# Reviewing an antibody Fv against ribosomal protein bS20

A lone threonine, set in a short loop between helices, marked the binding site on bacterial small ribosomal subunit protein bS20. All structures and shifts in binding described here came from computation, not experiment.

Target sequence: MPNTSSAKKALKQSQTKASRNRRFSALYKETLKAFQKSLASGATDGLEILAKLYSRIDTLVKKNILHINNGSRKKSRFAKMLKAVSVKS

Starting Fv: VH: QVQLVQSGAEVKKPGSSVKVSCKASGYNFNVNYISWVRQAPGQGLEYLGIINLPLDATNYNEKFKGRVTITADKSTSTAYMELSSLRSEDTAVYYCARGRLILEQNVILWDVWGQGTMVTVSS VL: DVVMTQSPLSLPVTLGQPASISCRSSQSLQDSYGNNYLYWFQQRPGQSPRRLIYKASNRASGVPDRFSGSGSGTDFTLKISRVEAEDVGVYYCMQNRKSPSTFGQGTKLEIK

The predicted pose of the binder on its target:
């Protein structure tokens, strides 16, 4: 028979980690939606939201929810999206 | 040289739809915004919505309850605004305007306006 | 929606005298970097609107220096140091901080 005390501890840790990861991913997704809406609507807070989006990505990388290379690609993509809707002065 | 030229005046019956065009020239249409604004006779300006050409994304004033649709044809550098279920209070001059996002200044410049299109809704 | 309130709504002015137009927003137009997303437009009789001021205080290219904007947060002012005949028209403030963009009611400037 497997060690039920060790199995219960491992399951609890897995569930706690999964819940935490879902929360951080949800915060990232919410910030991404706000960024996309800002760009679409012509509101001028896009740079402000992009800074928050970078912070969300950094948190996902720090928590090992997102690989560092994927985080860098997302940041570059979102900066390019903002630049693509802009012109030089 | 930079111009937005709108389609001609329209007379419409209540319940019908109108589609106003806005043809851009003298700049790269695909890297800017086009916004739509109206002005009822003797009244102020009212925002209808906007299209983000690089992303093909739109945003509308909720006040119009899904009656407004903004589209664009990049091959002809032309934006369109369609207003459906017309009412007499929709009688107005309709304007398109270019928005340029300048990242270094953190601003959108609303620098070029069309000449306006009078839409009259009468029964 | 952000409500934009202008005063006065009618502004008769003697040629060569100063004019001042107030615009108040129901919410702050200032971001965390200190930018104020407030514009001023001029609409001469029979014409399309023309951009005068962006980001509260920046004069657009080709706008005479007798026009100036000031203010921050919720309170903004457009000033014309010496009114000329060509300044006749309606002046609108507009916010572009929150969707939907909203305009003030307009201020009609007339020469006495």
């Amino acid at each position: 028979m497997p060690n039920t005390s060790s199995a219960k501890k491992a399951l609890k840790q897995s569930q706690t980690k999964a819940s935490r990861n879902r929360r951080f991913s949800a915060l990232y997704k919410e910030t991404l939606k706000a960024f996309q809406k800002s760009l679409a609507s012509g509101a001028t807070d896009g740079l402000e939201i992009l800074a928050k989006l970078y912070s969300r990505i950094d948190t996902l990388v720090k928590k090992n929810i997102l690989h560092i290379n994927n985080g860098s690609r997302k940041k570059s993509r979102f900066a390019k999206m903002l630049k693509a809707v802009s012109v030089k002065s | 040289q930079v111009q937005l030229v709108q389609s001609g005046a329209e007379v419409k019956k209540p319940g019908s739809s109108v589609k106003v065009s806005c043809k851009a020239s003298g700049y790269n249409f695909n890297v800017n915004y086009i916004s739509w604004v109206r002005q009822a006779p003797g009244q102020g300006l009212e925002y209808l919505g906007i299209i983000n050409l690089p992303l093909d994304a739109t945003n509308y004033n909720e006040k119009f309850k899904g009656r407004v649709t903004i589209t664009a044809d990049k091959s002809t550098s032309t934006a369109y605004m369609e207003l459906s279920s017309l009412r007499s209070e929709d009688t107005a001059v309709y304007y398109c305007a270019r928005g340029r996002l300048i990242l270094e200044q953190n601003v959108i410049l609303w620098d070029v306006w069309g000449q306006g299109t009078m839409v009259t809704v009468s029964s | 929606d952000v409500v934009m309130t202008q005063s006065p709504l009618s502004l008769p002015v003697t040629l060569g005298q100063p004019a001042s137009i107030s615009c108040r927003s129901s919410q702050s137009l200032q971001d965390s970097y200190g930018n104020n997303y407030l514009y001023w437009f001029q609409q001469r009789p029979g014409q399309s609107p023309r951009r005068l001021i962006y980001k509260a205080s920046n004069r657009a290219s080709g706008v005479p220096d007798r026009f100036s904007g000031s203010g921050s947060g919720t309170d903004f002012t457009l000033k014309i140091s010496r009114v000329e005949a060509e300044d006749v028209g309606v002046y609108y403030c507009m916010q572009n901080r929150k969707s939907p963009s909203t305009f003030g009611q307009g201020t009609k400037l007339e020469i006495k």

Antibody residues carry HC (heavy chain) or LC (light chain), and all others belong to the target. Numbering is sequential along each chain.

## 1. HC p.Val31Lys / LC p.Arg97Tyr

HC Val31 in CDR-H1 rested against Val87, and LC Arg97 in CDR-L3 formed a salt bridge with Glu48. Replacing both was predicted to stabilize the complex greatly, and this variant became the current lead.

HC Lys31 hydrogen-bonded to the backbone of Lys83 and Ser86. LC Tyr97 lay against Asp45, bonded backbone to backbone with it, and hydrogen-bonded to Glu48. Nearby, LC Asn96 gained a backbone bond with Thr44, and LC Lys98 a salt bridge with Asp45. Closer pairing with the target's backbone probably helped, though neither replacement was tested alone.

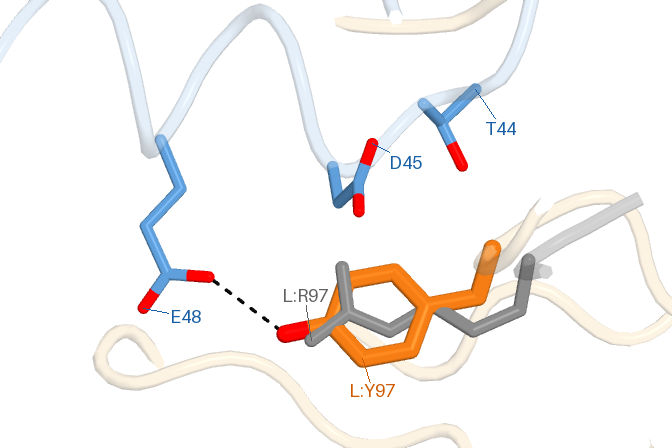
LC p.Arg97Tyr, with the old side chain gray, the new one orange, and target Thr44, Asp45 and Glu48 blue. Only one of the repeated predictions is pictured each time, with dashes for its possible hydrogen bonds; some don't hold up in repeat predictions, and the text doesn't count them.

## 2. LC p.Tyr37Asn

LC Tyr37 in CDR-L1 leaned on Thr44. The asparagine variant scored above the current lead and took its place. LC Asn37 hydrogen-bonded to Thr44, suggesting that a compact polar partner suited this threonine better than a bulky ring. Distant contacts also shifted, with Ser86 gaining a bond to the HC Leu103 backbone and losing one to HC Lys31.

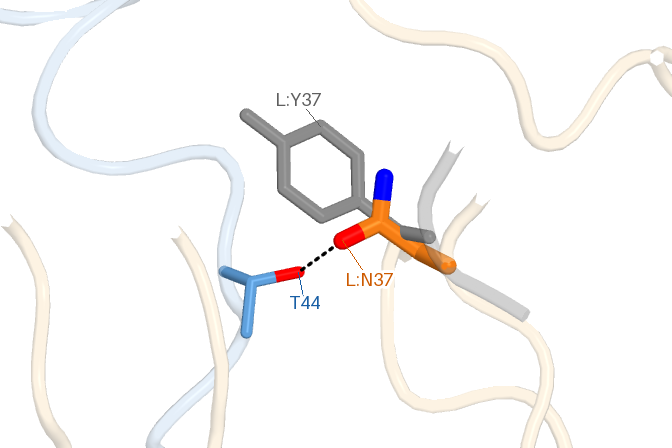
LC p.Tyr37Asn beside target Thr44.

## 3. HC p.Gln105His

HC Gln105 in CDR-H3 hydrogen-bonded to the target's last residue, Ser89. Histidine was predicted to be harmless but no help, and was not kept. It only grazed Ser89, so a bond to this presumably mobile chain end may have been worth little.

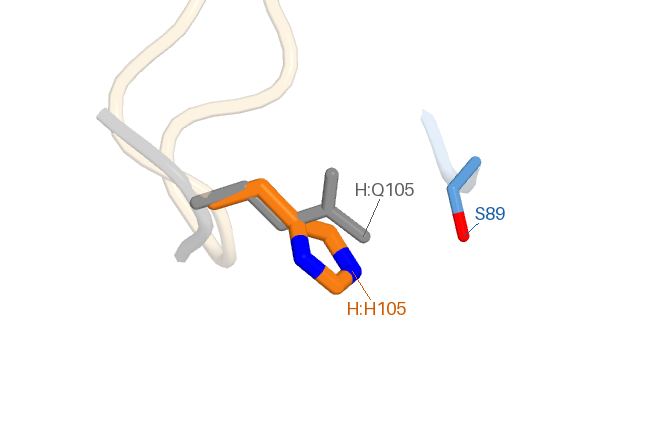
HC p.Gln105His near target Ser89.

## 4. HC p.Leu103Phe / HC p.Ile108Val

In CDR-H3, HC Leu103 touched Leu47, Leu82 and Ser86, with its backbone bonded to the last, while HC Ile108 covered Gly42 and Thr44. The pair was predicted to destabilize the complex and was dropped.

HC Phe103 still met both leucines but lost Ser86, and the shorter HC Val108 no longer reached Gly42. Both replacements remained hydrophobic, so shape was the likelier problem, though their separate effects were unknown.

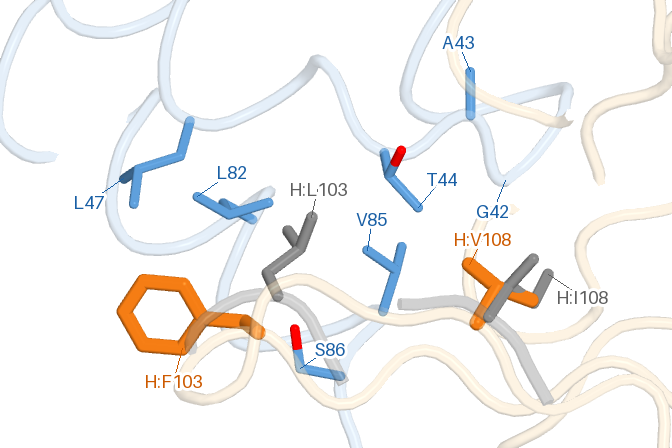
HC p.Leu103Phe / HC p.Ile108Val among target Gly42, Thr44, Leu47, Leu82 and Ser86.

## 5. HC p.Leu101Tyr

HC Leu101 in CDR-H3 contacted Gly42 and Val85, and its backbone bonded to Ser86 and Val87. Tyrosine was predicted to be helpful and was carried forward in the current lead.

HC Tyr101 spread across Leu82, Val85 and Ser86, keeping the Val87 bond. HC Asn106 gained contact with Leu47 and a bond to the Thr44 backbone, although HC Leu103 and HC Ile108 gave up some packing. The broad ring plausibly covered the hydrophobic end of the target's last helix more fully.

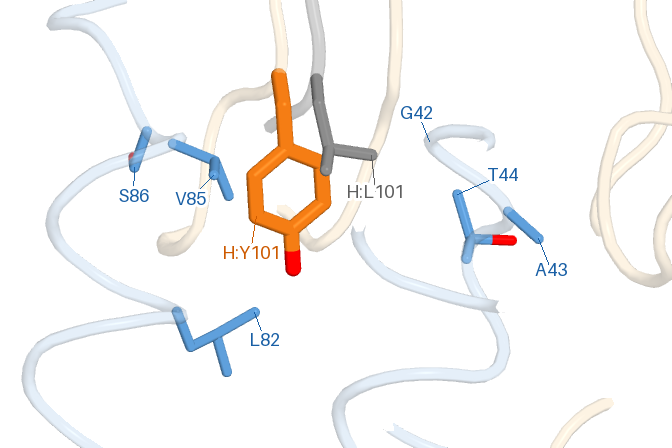
HC p.Leu101Tyr with target Gly42, Leu82, Val85 and Ser86.

## 6. LC p.Ser99Gly

LC Ser99 in CDR-L3 only skimmed Lys37, Ser41 and Ala43. Glycine scored level with the current lead, which stayed. It remained at the fringe of Ser41 and Ala43, and the missing side chain had apparently contributed little.

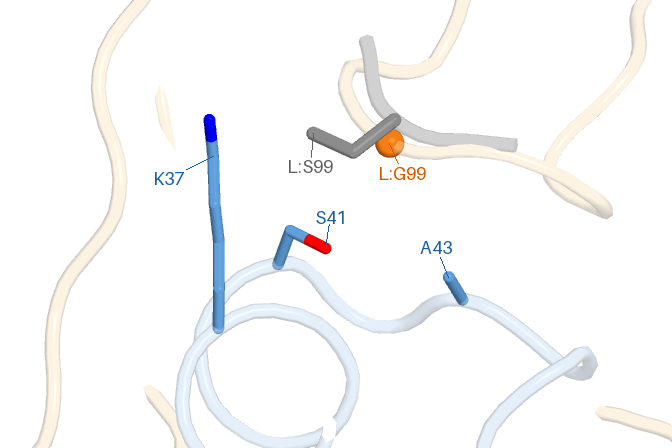
LC p.Ser99Gly near target Lys37, Ser41 and Ala43.

## 7. LC p.Ser32Ala / LC p.Tyr97Phe

LC Ser32 in CDR-L1 and LC Tyr97 each hydrogen-bonded to Glu48 through a hydroxyl, and the tyrosine also lay along Thr44, Asp45 and Glu48. Removing both hydroxyls left predicted stability about the same, and the pair was not adopted.

Both side-chain bonds vanished, but the packing survived, as did backbone bonds from LC Ala32 to Glu48 and from LC Phe97 to Asp45. The hydroxyls may have offered Glu48 little that water could not.

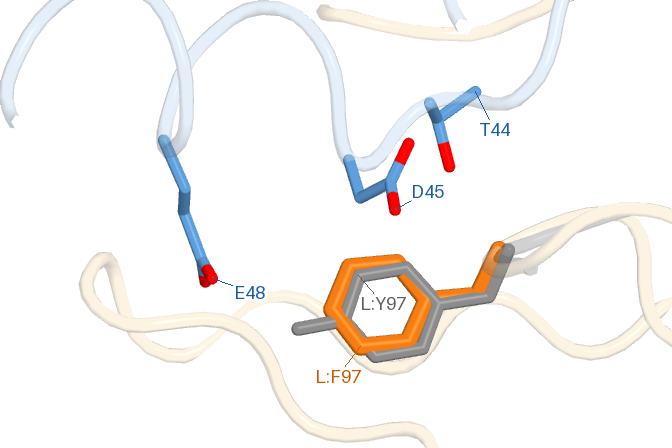
LC p.Tyr97Phe against target Thr44, Asp45 and Glu48.

## 8. HC p.Tyr101Leu / HC p.Asn106Gly

HC Tyr101 covered Leu82, Val85 and Ser86, while HC Asn106, also in CDR-H3, touched Leu47 and bonded to the Thr44 backbone. This variant scored below the current lead and was set aside.

HC Leu101 lost Leu82, HC Gly106 scarcely reached Thr44, and LC Tyr97 lost its backbone bond with Asp45. Variant 5 suggested that giving up the ring explained at least part of the decline, but the glycine's share remained unknown.

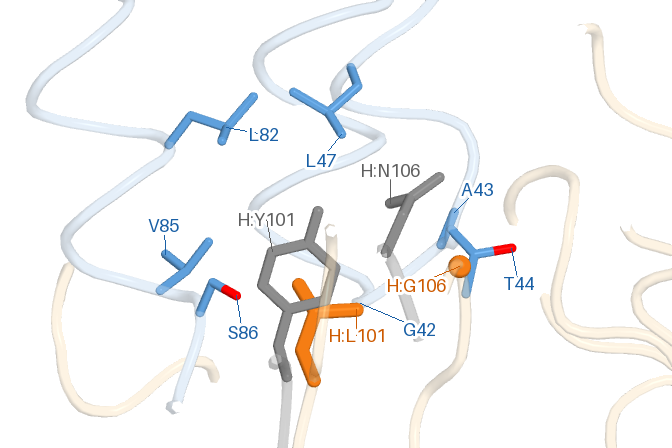
HC p.Tyr101Leu / HC p.Asn106Gly with target Thr44, Leu47, Leu82, Val85 and Ser86.

## 9. HC p.Tyr101Phe

HC Tyr101 met Leu82, Val85 and Ser86 and paired backbones with Val87. Phenylalanine was predicted to be harmless, with no gain, so tyrosine stayed. HC Phe101 preserved those contacts and added Gly42, which pointed to the ring, more than its hydroxyl, as the useful feature.

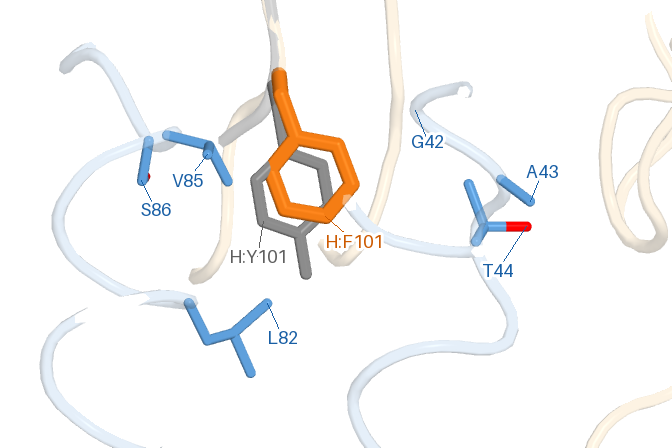
HC p.Tyr101Phe beside target Gly42, Leu82, Val85 and Ser86.

## 10. LC p.Tyr33Asn

LC Tyr33 in CDR-L1 sat against Leu47 and Glu48. With asparagine there, the variant scored on a par with the current lead and was not retained. LC Asn33 made no lasting target contact, implying that the ring's packing was dispensable.

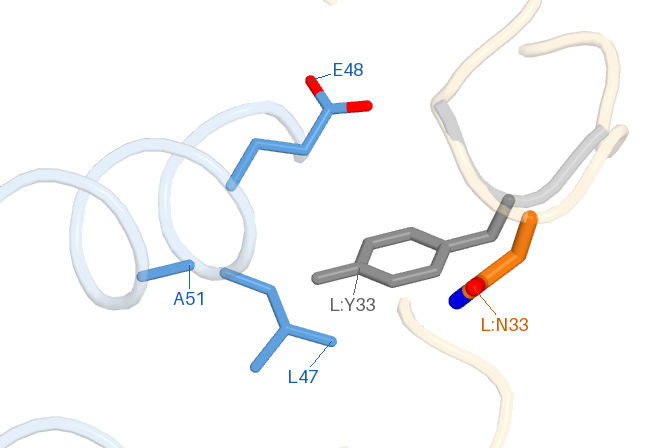
LC p.Tyr33Asn near target Leu47, Glu48 and Ala51.

## 11. LC p.Tyr97Phe

LC Tyr97, now replaced alone, lay along Thr44, Asp45 and Glu48 and hydrogen-bonded to the glutamate. Phenylalanine was predicted neither to stabilize nor to destabilize the complex, and tyrosine remained. The packing and the Asp45 backbone bond persisted without the Glu48 bond, supporting the reading of variant 7 that this hydroxyl was optional.

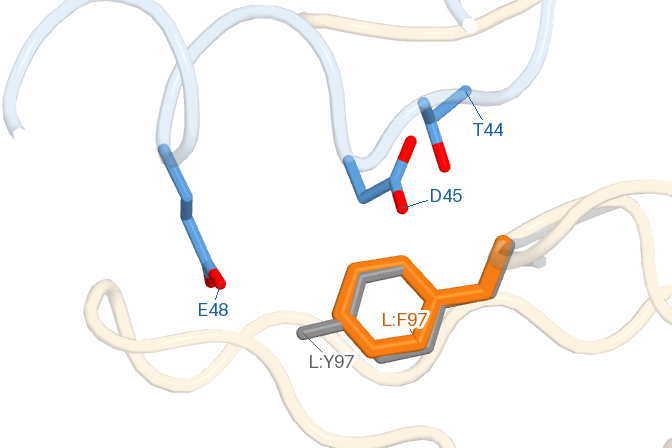
LC p.Tyr97Phe alongside target Thr44, Asp45 and Glu48.

## 12. LC p.Tyr33Phe

This replacement took only the hydroxyl from LC Tyr33, which touched Leu47 and Glu48. The predicted effect was neutral, leaving the current lead in place. LC Phe33 held Leu47 but released Glu48, again suggesting an undemanding position.

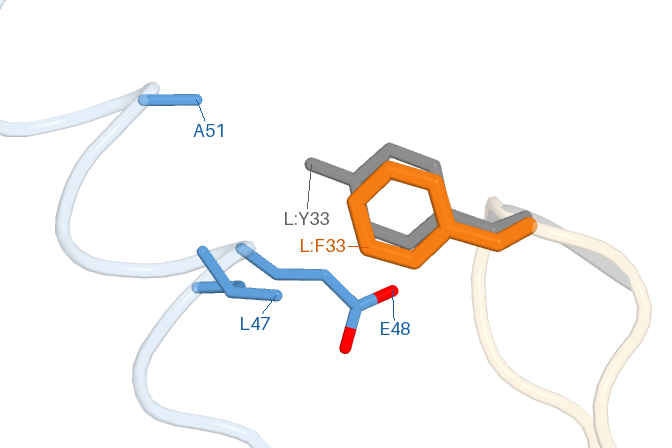
LC p.Tyr33Phe with target Leu47, Glu48 and Ala51.

## 13. LC p.Ser99Ile

LC Ser99 lay just within reach of Lys37, Ser41 and Ala43. The larger isoleucine scored about even with the current lead and was not taken up. It did settle against Lys37 and Ser41, but covering these polar residues with a hydrophobic group probably earned little.

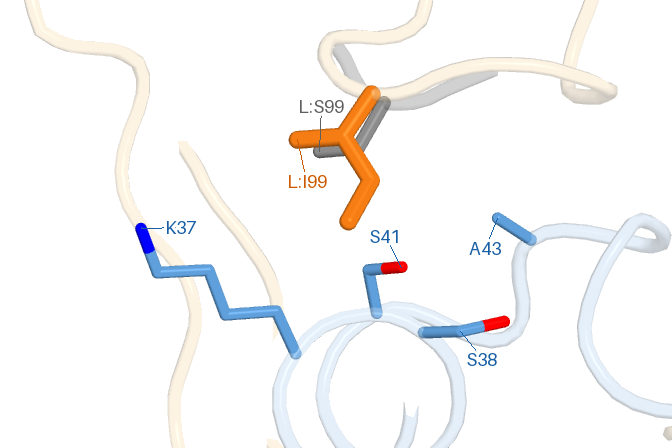
LC p.Ser99Ile beside target Lys37, Ser38, Ser41 and Ala43.

## 14. HC p.Pro54Asp

HC Pro54 in CDR-H2 rested on Val85. Aspartate was predicted to be harmless, though not helpful, and proline stayed. HC Asp54 merely brushed Ala84, and HC Asn52 lost its bond to the Leu39 backbone, while CDR-H3 gained contacts with Lys83 and Val87. These shifts may have offset each other, but the contacts gave no clear explanation.

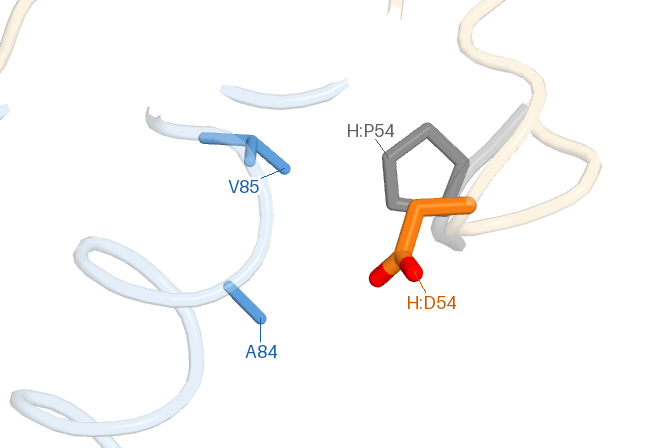
HC p.Pro54Asp near target Ala84 and Val85.

## 15. LC p.Asn96Phe

LC Asn96 in CDR-L3 bonded to the Gly42 backbone through its side chain and to Thr44 through its own backbone. The phenylalanine variant scored much like the current lead and did not displace it. LC Phe96 kept the backbone pairing with Thr44 and lay on Ser41 and Ala43, perhaps repaying the lost hydrogen bonds with packing.

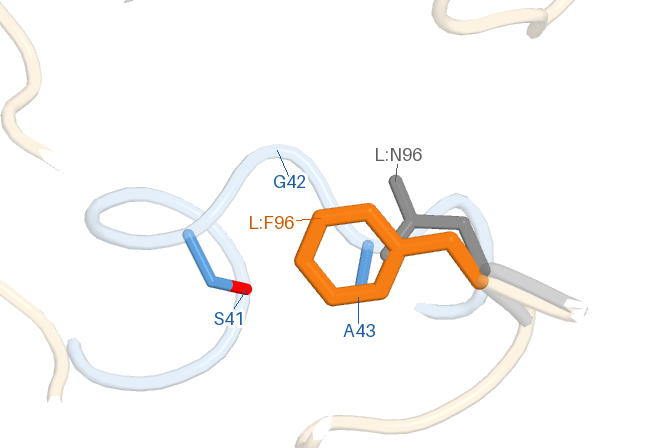
LC p.Asn96Phe with target Ser41, Gly42 and Ala43.

## 16. LC p.Ser32Lys

LC Ser32 touched Glu48 and bonded to it through both hydroxyl and backbone. Lysine made no appreciable difference to predicted stability and was not kept. LC Lys32 retained the packing and backbone bond but formed no salt bridge, so its charge apparently went unused.

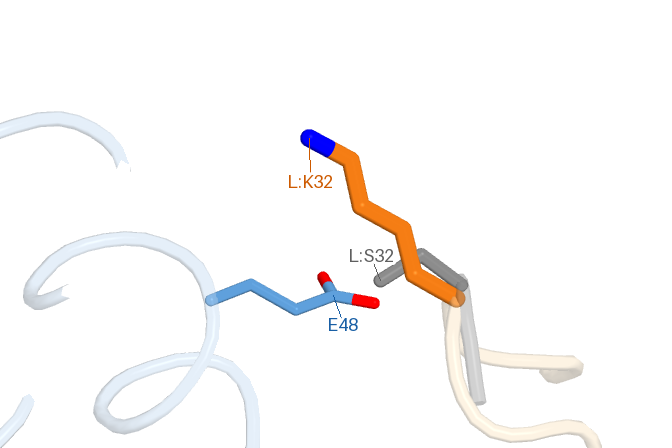
LC p.Ser32Lys beside target Glu48.

## 17. HC p.Leu55Met / HC p.Asn106Asp

HC Leu55 in CDR-H2 spanned Leu39 and Val85, while HC Asn106 touched Leu47 and bonded to the Thr44 backbone. Together, the replacements were predicted to be harmful and were dropped.

HC Met55 kept the same partners, whereas HC Asp106 lost its bond and Leu47, and HC Tyr33 and HC Leu103 also shed contacts. Unlike asparagine, a charged aspartate side chain cannot donate a hydrogen bond. That was a plausible cause, although neither replacement was isolated.

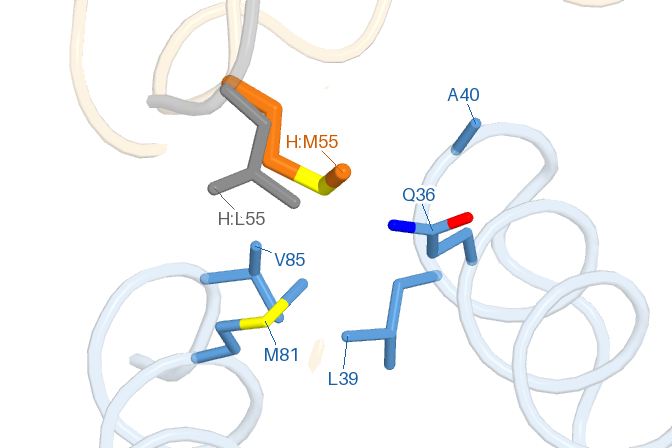
HC p.Leu55Met among target Leu39, Ala40, Met81 and Val85.

## The best design

Variant 5 was the best overall and scored far above the start, with a confidently predicted interface. It carried HC p.Val31Lys / HC p.Leu101Tyr / LC p.Tyr37Asn / LC p.Arg97Tyr, although HC Lys31 no longer figured among the modelled contacts.

Final Fv: VH: QVQLVQSGAEVKKPGSSVKVSCKASGYNFNKNYISWVRQAPGQGLEYLGIINLPLDATNYNEKFKGRVTITADKSTSTAYMELSSLRSEDTAVYYCARGRYILEQNVILWDVWGQGTMVTVSS VL: DVVMTQSPLSLPVTLGQPASISCRSSQSLQDSYGNNNLYWFQQRPGQSPRRLIYKASNRASGVPDRFSGSGSGTDFTLKISRVEAEDVGVYYCMQNYKSPSTFGQGTKLEIK

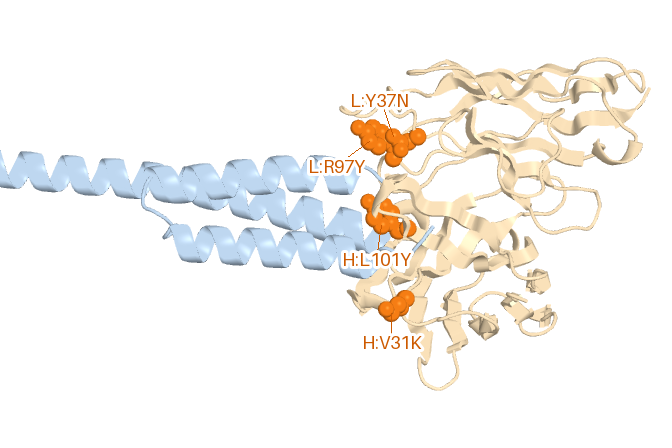
The whole final complex, with the target pale blue, the binder pale orange and side chains that differ from the start as orange spheres.

## What the target wanted from a binder

The predictions favored gripping two stretches of the target, often through their backbone. Around Thr44 and Asp45, they favored a small polar residue at LC 37 and an aromatic at LC 97, though the latter's advantage was seen only together with HC Lys31. From Leu82 to Val87, they favored an aromatic at HC 101. Tyrosine and phenylalanine served about equally at both aromatic positions. HC Tyr33 and CDR-H2 supplied further modelled contact from Leu39 to Gly42.

Side chains at LC 32, LC 33, LC 96, LC 99, HC 54 and HC 105 tolerated the replacements tried without gaining from them. On the evidence of paired replacements only, the predictions favored keeping a hydrogen-bond donor at HC 106 and the aliphatic shapes of HC Leu103 and HC Ile108. That meant avoiding glycine or aspartate at HC 106, and avoiding a ring at HC 103 combined with a shorter side chain at HC 108.